# Mutations in a minibinder against formamidopyrimidine-DNA glycosylase

The target is bacterial formamidopyrimidine-DNA glycosylase.

Target sequence: MPELPDITVYVERIQAMAQGQVLQGIRLANPFLLRTAEPAPGEFIGRKLEQVFRIGKRIVLGFSDEHYAVIHLMIAGRLHWRVPKPPPVRGKTTLMSMDFSNGSLVLTEASSKRRASLHLVKGRKGLEVFDRGGVDVFSCSSEEFREAITRQNRTLKRALTDPTVVDGIGNAYSDEILHRARLSPFALTGSLGVEQIEILHAACKEVLSEWIDRLRAQSGSAFPEKVTAFHPEMAVHGKYGQPCPACGSPVQRIVYAENEANYCPTCQTGGKVLADRALSRLLKNDWPKTLDELERLRSGSLGEDGALGKGPKE

Starting binder sequence: DELDREYERWLARSIRRKFRLLRQYARSGGRDVKRQIDRAEREFNRRLDEFDEEEERERRRRDDDR

The predicted pose of the binder on its target:
């Protein structure tokens, strides 16, 4: 799923390639992409693209006379820039083309589940529904960050990935941030001291800005074509079973619902292997609670994850 | 060709059906209208797969005729 760093680069490249240009057409290859009845797509034709910006993980295209197109890519939605001629909008993965005077912005989705969305909005007030209220980690104060993450006593993983708490962080960058901060993904926000919260806020800013810079460098001046959550330079995300780059301990993983938490037990949990619900039911009270216990079990031909207690509230 | 024209007519009908349902949902809401939209999406995706299969069969025929 594209998160704040990926969306930032998309916004910058759309600004570079299409801002100032006139929209000549919106061609839907899948009509179910569009979620709004009014304004109609035809009302956008002939308008100049004046602004491009982000709300959370959504891309907003601001046209003249306060006409907005709001794109949410979800897990499998991707954007492409095509020149010089508008491409055909046909095939299993193509959802839409927005045709500008100098090129086309194309939306694809490689998943059989169509989750990507387009909302057409007139008036800036109509954008308020997309603001989920999470803090912007770059512009908020340490006090604002602390207030946001401690408003409810939740796991750090849940707090960071909640768009009503923190803006633009998802499954991949919450793993990377928690590793940088040396904090457990399942530590409770109410258990953190002021210093730990300041470290977490700094880790949010450092990890996100470092990844924005990496992604800028990867595409150069080109439009980003290989947007992925899986990078060789990530510390823990997508690294289950691989050595932690800081300490060499094997990265652990907990899978829950449509999410996962990847972490280094040595760096983040004091050597404790955290619970996995599916595996904890199989092992019950025999589940290892430390890295040393896990290694002893692996010597006996068992290489399993930690056990999760009762599921956290959403 | 004839397959392309059939696809374009079908896509145009699908767009009109979707906008009709979408306007009905925006006006009144309701789980029944939402289910009709979800059903229409599944039907659209099934028909799209059928067009892809027919297009592949036509491509094989042309290759065999060379």
């Amino acid at each position: 799923m594209p998160e704040l760093p990926d969306i930032t680069v998309y916004v910058e490249r759309i600004q570079a390639m299409a801002q100032g240009q006139v929209l000549q057409g919106i061609r839907l290859a899948n009509p179910f992409l569009l979620r709004t009845a009014e304004p109609a797509p035809g009302e956008f034709i002939g308008r100049k693209l004046e602004q491009v910006f982000r709300i959370g993980k959504r891309i907003v295209l601001g046209f003249s006379d306060e006409h907005y197109a709001v794109i949410h890519l979800m897990i499998a939605g991707r954007l492409h820039w095509r020149v010089p001629k508008p491409p055909p909008v046909r095939g299993k993965t193509t959802l839409m083309s927005m045709d500008f005077s100098n090129g086309s912005l194309v939306l694809t989705e490689a998943s059989s589940k169509r989750r990507a969305s387009l909302h057409l909005v007139k008036g800036r007030k109509g954008l308020e529904v997309f603001d989920r209220g999470g803090v912007d980690v770059f512009s908020c104060s340490s006090e604002e960050f602390r207030e946001a993450i401690t408003r409810q006593n939740r796991t750090l993983k849940r707090a960071l990935t909640d768009p009503t708490v923190v803006d633009g962080i998802g499954n991949a960058y919450s793993d990377e941030i928690l590793h940088r901060a040396r904090l457990s993904p399942f530590a409770l926000t109410g258990s953190l001291g002021v210093e730990q919260i300041e470290i977490l806020h700094a880790a949010c800013k450092e990890v996100l800005s470092e990844w924005i810079d990496r992604l800028r460098a990867q595409s150069g001046s080109a439009f980003p074509e290989k947007v992925t959550a899986f990078h060789p330079e990530m510390a823990v995300h997508g690294k289950y079973g691989q050595p932690c780059p800081a300490c060499g301990s094997p990265v652990q993983r907990i899978v829950y619902a449509e999410n996962e938490a990847n972490y280094c037990p040595t760096c983040q949990t004091g050597g404790k292997v955290l619970a996995d619900r599916a595996l904890s039911r199989l092992l019950k009270n025999d589940w290892p609670k430390t890295l040393d216990e896990l290694e002893r079990l692996r010597s006996g031909s068992l290489g399993e994850d930690g056990a999760l207690g009762k599921g956290p509230k959403e | 060709d004839e397959l392309d024209r059939e696809y374009e007519r079908w896509l145009a009908r699908s767009i009109r059906r979707k906008f009709r349902l979408l306007r009905q949902y925006a006006r009144s809401g309701g789980r029944d209208v939402k289910r009709q939209i979800d059903r229409a999406e599944r039907e659209f995706n099934r028909r799209l797969d059928e067009f892809d299969e027919e297009e592949e069969r036509e491509r094989r025929r042309r290759d065999d005729d060379r």

All structures and changes in binding described here are a model's predictions rather than measurements.

## Step 1: Y7F+L22I+N45D

Y7F+L22I+N45D is predicted to be severely damaging. In the starting binder, Tyr7 and Leu22 of helix 1 rest against target Arg90 and Arg35–Ala37, respectively, while Asn45 of helix 2 grazes target Asn30. The variant cannot be placed reliably on the target, and no single mutation can be blamed. The starting design remains the running best.

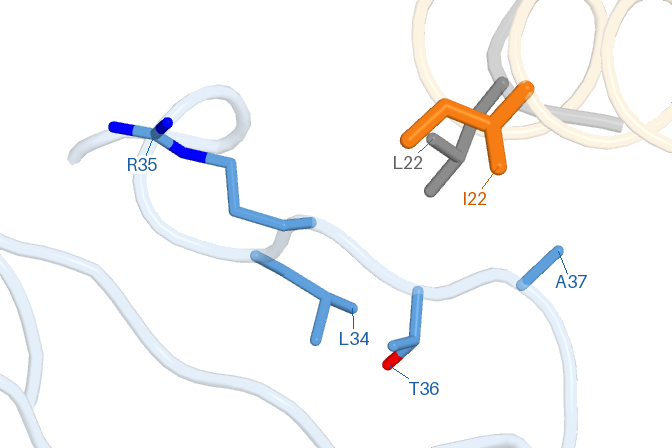
L22I is shown with the old side chain in gray, the new in orange, and target Leu34, Arg35, Thr36 and Ala37 in blue. These views use one predicted model apiece and draw its polar contacts as dashes; the text counts only contacts that most of the models share.

## Step 2: E8D+D52M

With E8D+D52M, the design is more likely to bind, by the model. On binder helix 1, Glu8 has no lasting partner, whereas the shorter Asp8 forms a salt bridge with target Arg90. On helix 2, Met52 keeps the aspartate's contact with target Lys92 and also reaches Gly91, as suits a longer, nonpolar side chain. Binder Asp4 gains packing against Arg90 too. Either mutation could account for the gain, and both are carried forward.

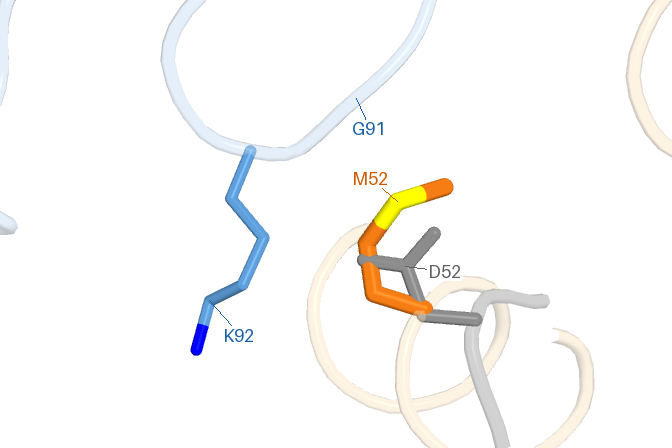
D52M is shown beside target Gly91 and Lys92.

## Step 3: A40V

A40V is predicted to be damaging and is dropped. Both alanine and valine at this helix 2 position touch target Phe32, and binder Asn45 gains a hydrogen bond to target Asn30, so the contacts do not explain the loss. Branched valine may crowd the ring or suit the helix less well.

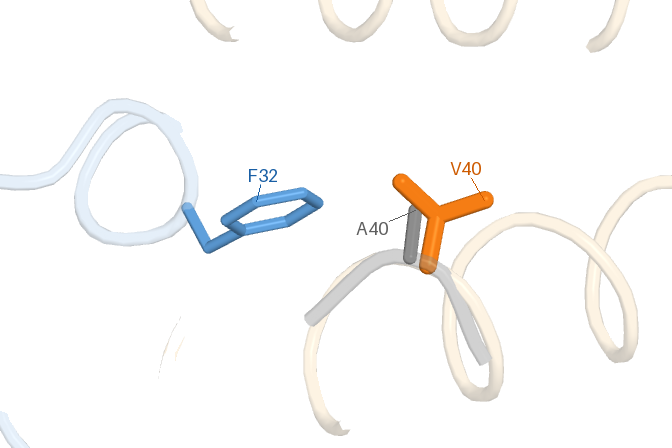
A40V is shown beside target Phe32.

## Step 4: K18P+F44T+L48I

By the model, K18P+F44T+L48I is far less likely to bind than the running best. Binder Lys18 normally hydrogen-bonds to the backbone of target Pro31 and Leu34, binder Phe44 covers target Asn30–Phe32, and binder Leu48 makes only glancing contacts. The variant has no dependable binding mode and is discarded. Proline may distort helix 1, and threonine probably cannot replace a broad aromatic surface.

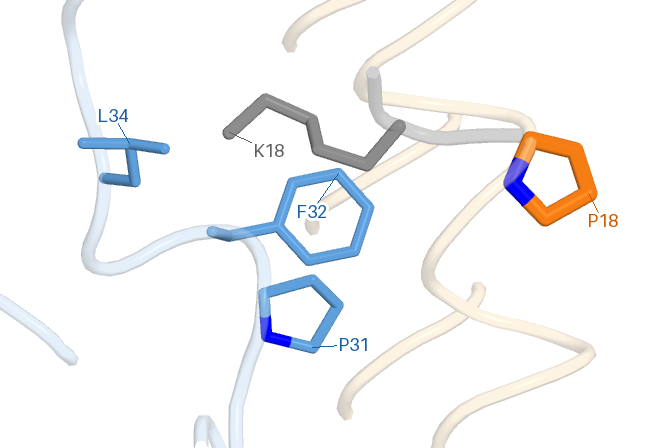
K18P is overlaid on the earlier pose, with target Pro31, Phe32 and Leu34.

## Step 5: L11F+L48Q

L11F+L48Q is predicted to be strongly damaging and is not kept. Binder Phe11 touches target Pro31 as well as the leucine's partner Ala29, and binder Gln48 replaces marginal contacts with a hydrogen bond to the Ala29 backbone. Elsewhere, however, binder Asp4 and Phe19 lose their packing against target Arg90 and Pro41, respectively, and a salt bridge from binder Asp49 to target Lys92 disappears. The local gains may come at the cost of the overall fit.

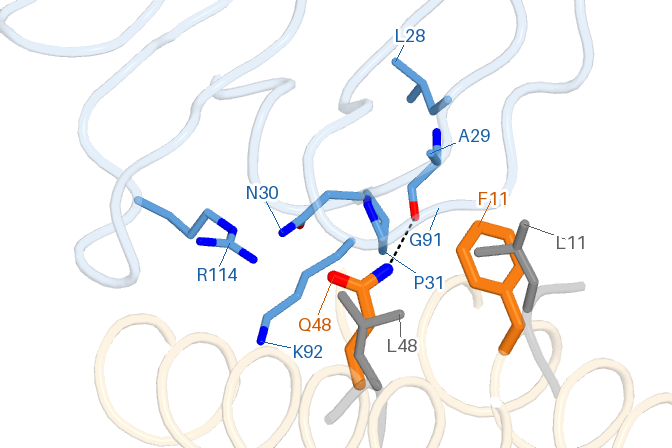
L11F+L48Q is shown with target Leu28–Pro31, Gly91, Lys92 and Arg114.

## Step 6: S14E

S14E is predicted to be advantageous and joins the running best. Serine and glutamate at this helix 1 position both merely brush target Pro31, leaving the gain unexplained by contacts. Glutamate favors helices more than serine does, and its charge may complement the basic residues of the target site.

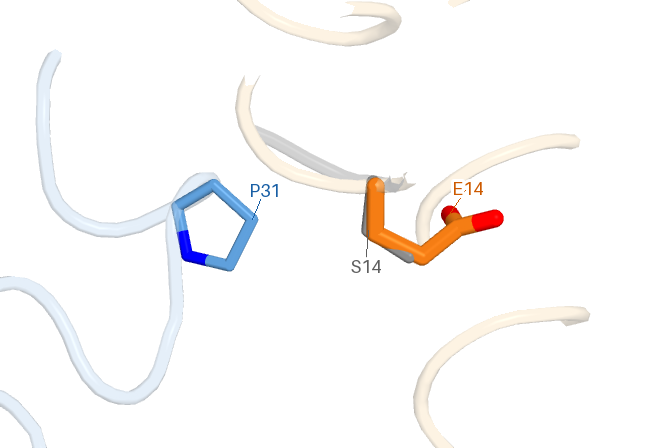
S14E is shown beside target Pro31.

## Step 7: L22F+A40M+E41M

The model finds L22F+A40M+E41M much less likely to bind, so the running best stands. There, binder Leu22 lies along target Leu34–Ala37, and binder Ala40 and Glu41 meet target Phe32. No reliable arrangement emerges for the variant. Extra bulk at positions 22 and 40 may overfill these sites, although the loss of glutamate could also matter.

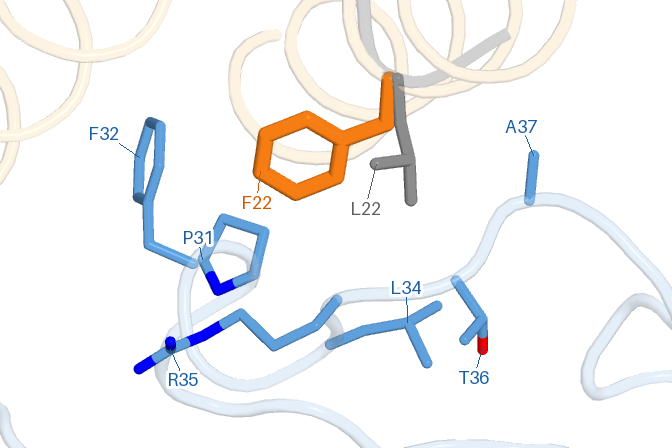
L22F is overlaid on the earlier pose, with target Pro31, Phe32 and Leu34–Ala37.

## Step 8: D4H+L22K

D4H+L22K is predicted to be highly damaging and is set aside. Binder Asp4, early in helix 1, engages target Arg90 through a salt bridge, a backbone hydrogen bond and packing. Histidine removes its negative charge, while Lys22 puts a positive charge near target Arg35 in place of a nonpolar contact. Either might explain why the model cannot place the variant with confidence.

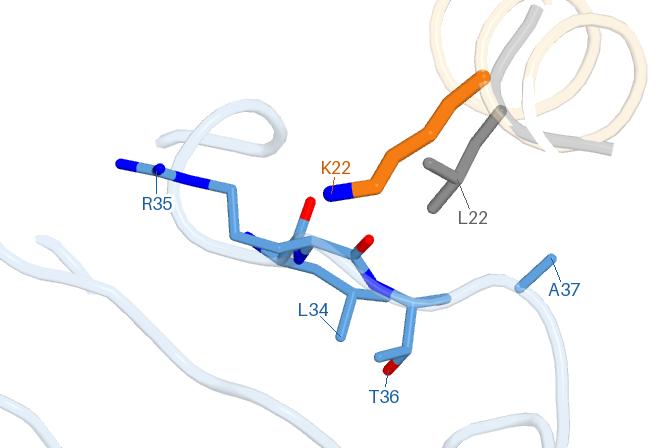
L22K is overlaid on the earlier pose, with target Leu34–Ala37.

## Step 9: D4P+Y7L+E14R

With D4P+Y7L+E14R, binding becomes far less likely, by the model, and the running best is unchanged. Binder Asp4 and Tyr7 both contact target Arg90, but the variant's position is too uncertain to assign new contacts. It gives up an acid and an aromatic ring, both natural partners for arginine, and reverses the charge at binder position 14. Any of these could contribute.

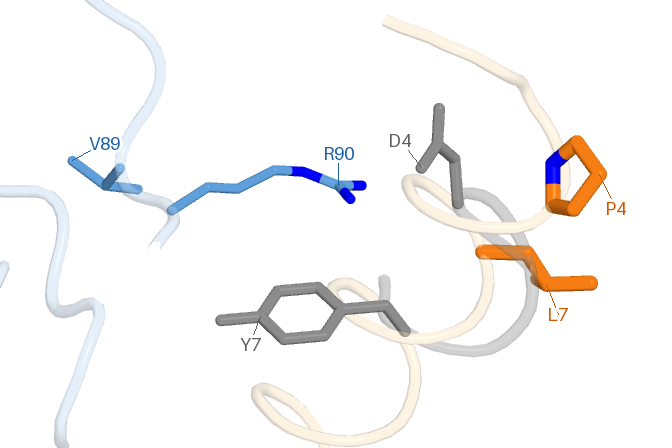
D4P+Y7L is overlaid on the earlier pose, with target Val89 and Arg90.

## Step 10: L22M+I37A+E41D

L22M+I37A+E41D is predicted to be very damaging and is rejected. Ile37 and Glu41 of binder helix 2 both lie against target Phe32, so shortening them may leave its ring exposed. Flexible methionine may also fit target Leu34–Ala37 less well than binder Leu22. The variant yields no trustworthy complex in which to check either idea.

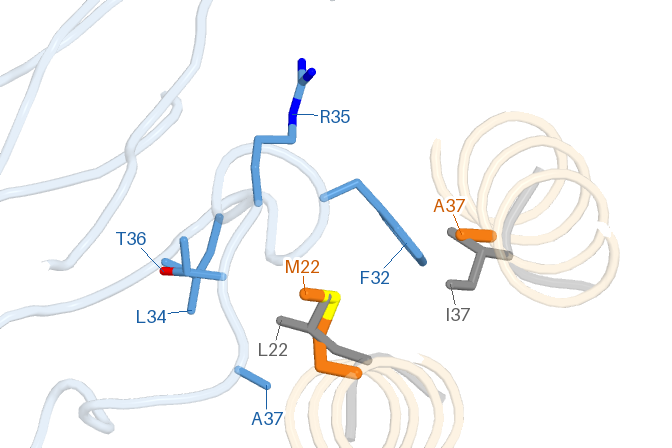
L22M+I37A is shown with target Phe32 and Leu34–Ala37.

## Step 11: K18P+E41L

K18P+E41L leaves the design much less likely to bind, by the model, and is not retained. Binder Lys18 and Glu41 both border target Phe32, whereas the variant has no well-defined placement. As in step 4, proline cannot donate hydrogen bonds to the target backbone and may kink helix 1, though neither step tests it alone.

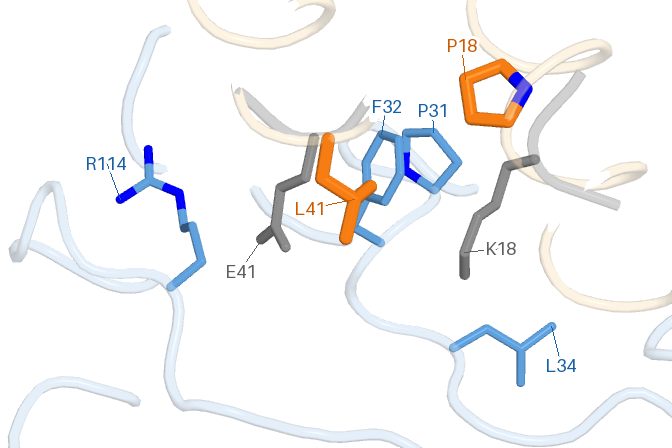
K18P+E41L is overlaid on the earlier pose, with target Pro31, Phe32, Leu34 and Arg114.

## Step 12: D4E+K18H+F19M

D4E+K18H+F19M is predicted to be advantageous and becomes the running best. Binder His18, also a hydrogen-bond donor, preserves the lysine's bonds to the backbone of target Pro31 and Leu34 and its packing against Pro31 and Phe32. Binder Met19 keeps the phenylalanine's contact with target Leu34 but exchanges Leu28 for Ala37. Binder Leu11 and Arg23 newly reach target Pro31 and Ala37, respectively, while binder Glu4 only grazes target Arg90. Closer seating of helix 1 may outweigh the lost Asp4 interactions, but no mutation can be credited individually.

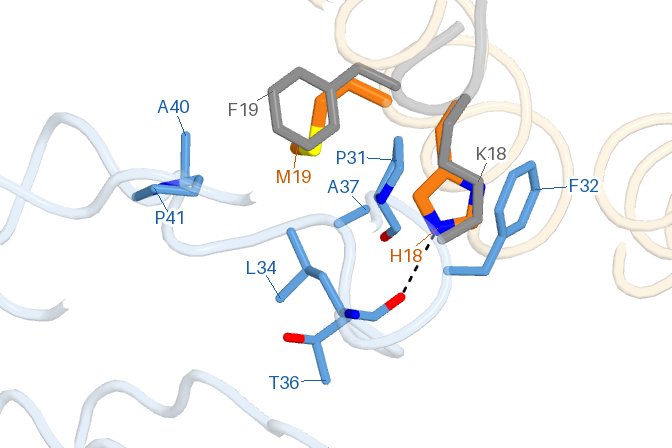
K18H+F19M is shown with target residues including Pro31, Phe32, Leu34 and Ala37.

## Step 13: Y7F+L48H+D63A

Y7F+L48H+D63A is predicted to be tolerated, with no clear gain, and is not adopted. Binder Phe7 lies against target Arg90 as tyrosine does, suggesting that the hydroxyl is dispensable and that the loss in step 1 owes more to the other mutations. On helix 2, His48 touches target Lys92 where leucine has no stable contact, and position 63 has no consistent partner in either form.

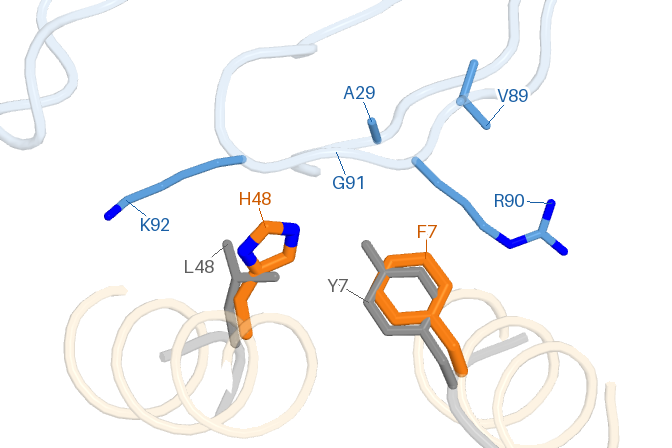
Y7F+L48H is shown with target Ala29 and Val89–Lys92.

## Step 14: L11P

By the model, L11P is far less likely to bind, and it is discarded. Binder Leu11 covers target Ala29 and Pro31, but the proline variant cannot be positioned reliably. Proline probably both removes this nonpolar packing and disrupts helix 1.

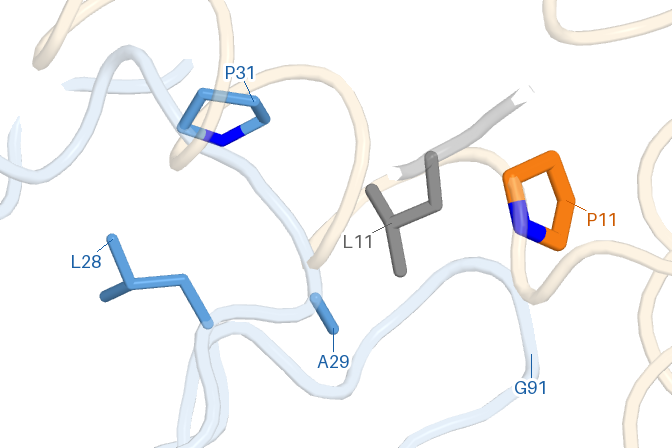
L11P is overlaid on the earlier pose, with target Leu28, Ala29, Pro31 and Gly91.

## D4E+E8D+S14E+K18H+F19M+D52M

The best design overall combines the mutations from steps 2, 6 and 12. By the model, it is far more likely to bind than the starting design, and its interface is predicted with confidence.

Final binder sequence: DELEREYDRWLAREIRRHMRLLRQYARSGGRDVKRQIDRAEREFNRRLDEFMEEEERERRRRDDDR

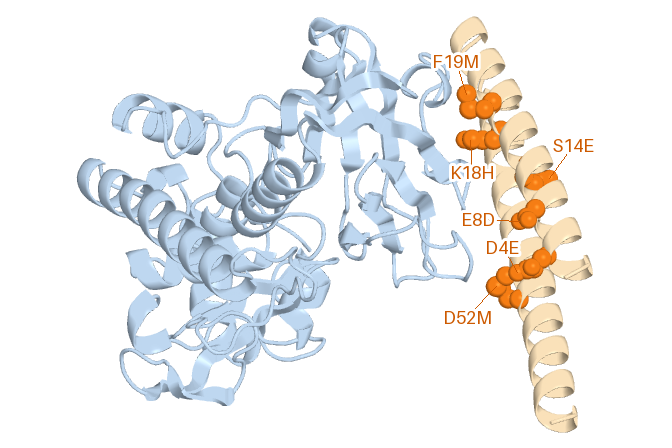
The final complex is shown with the target in pale blue, the binder in pale orange, and side chains that differ from the start as orange spheres.

The predictions favor close, largely nonpolar packing along target Ala29–Ala37. On binder helix 1, Leu11 and Ile15 cover target Pro31, Met19 and Leu22 meet target Leu34 and Ala37, and a donor such as His18 bonds to the target backbone. On helix 2, Ile37, a small Ala40, Glu41 and an aromatic Phe44 surround target Phe32. The target's basic Arg90–Lys92 loop is matched by an aromatic ring at binder position 7, aspartate at 8 and methionine at 52. Glutamate is favored over serine at 14.

The predictions disfavor proline at binder position 11 and valine at 40. With less certainty, since these changes occur only in combinations, they also argue against proline at 18, replacing Leu22, and shrinking the binder side chains around target Phe32.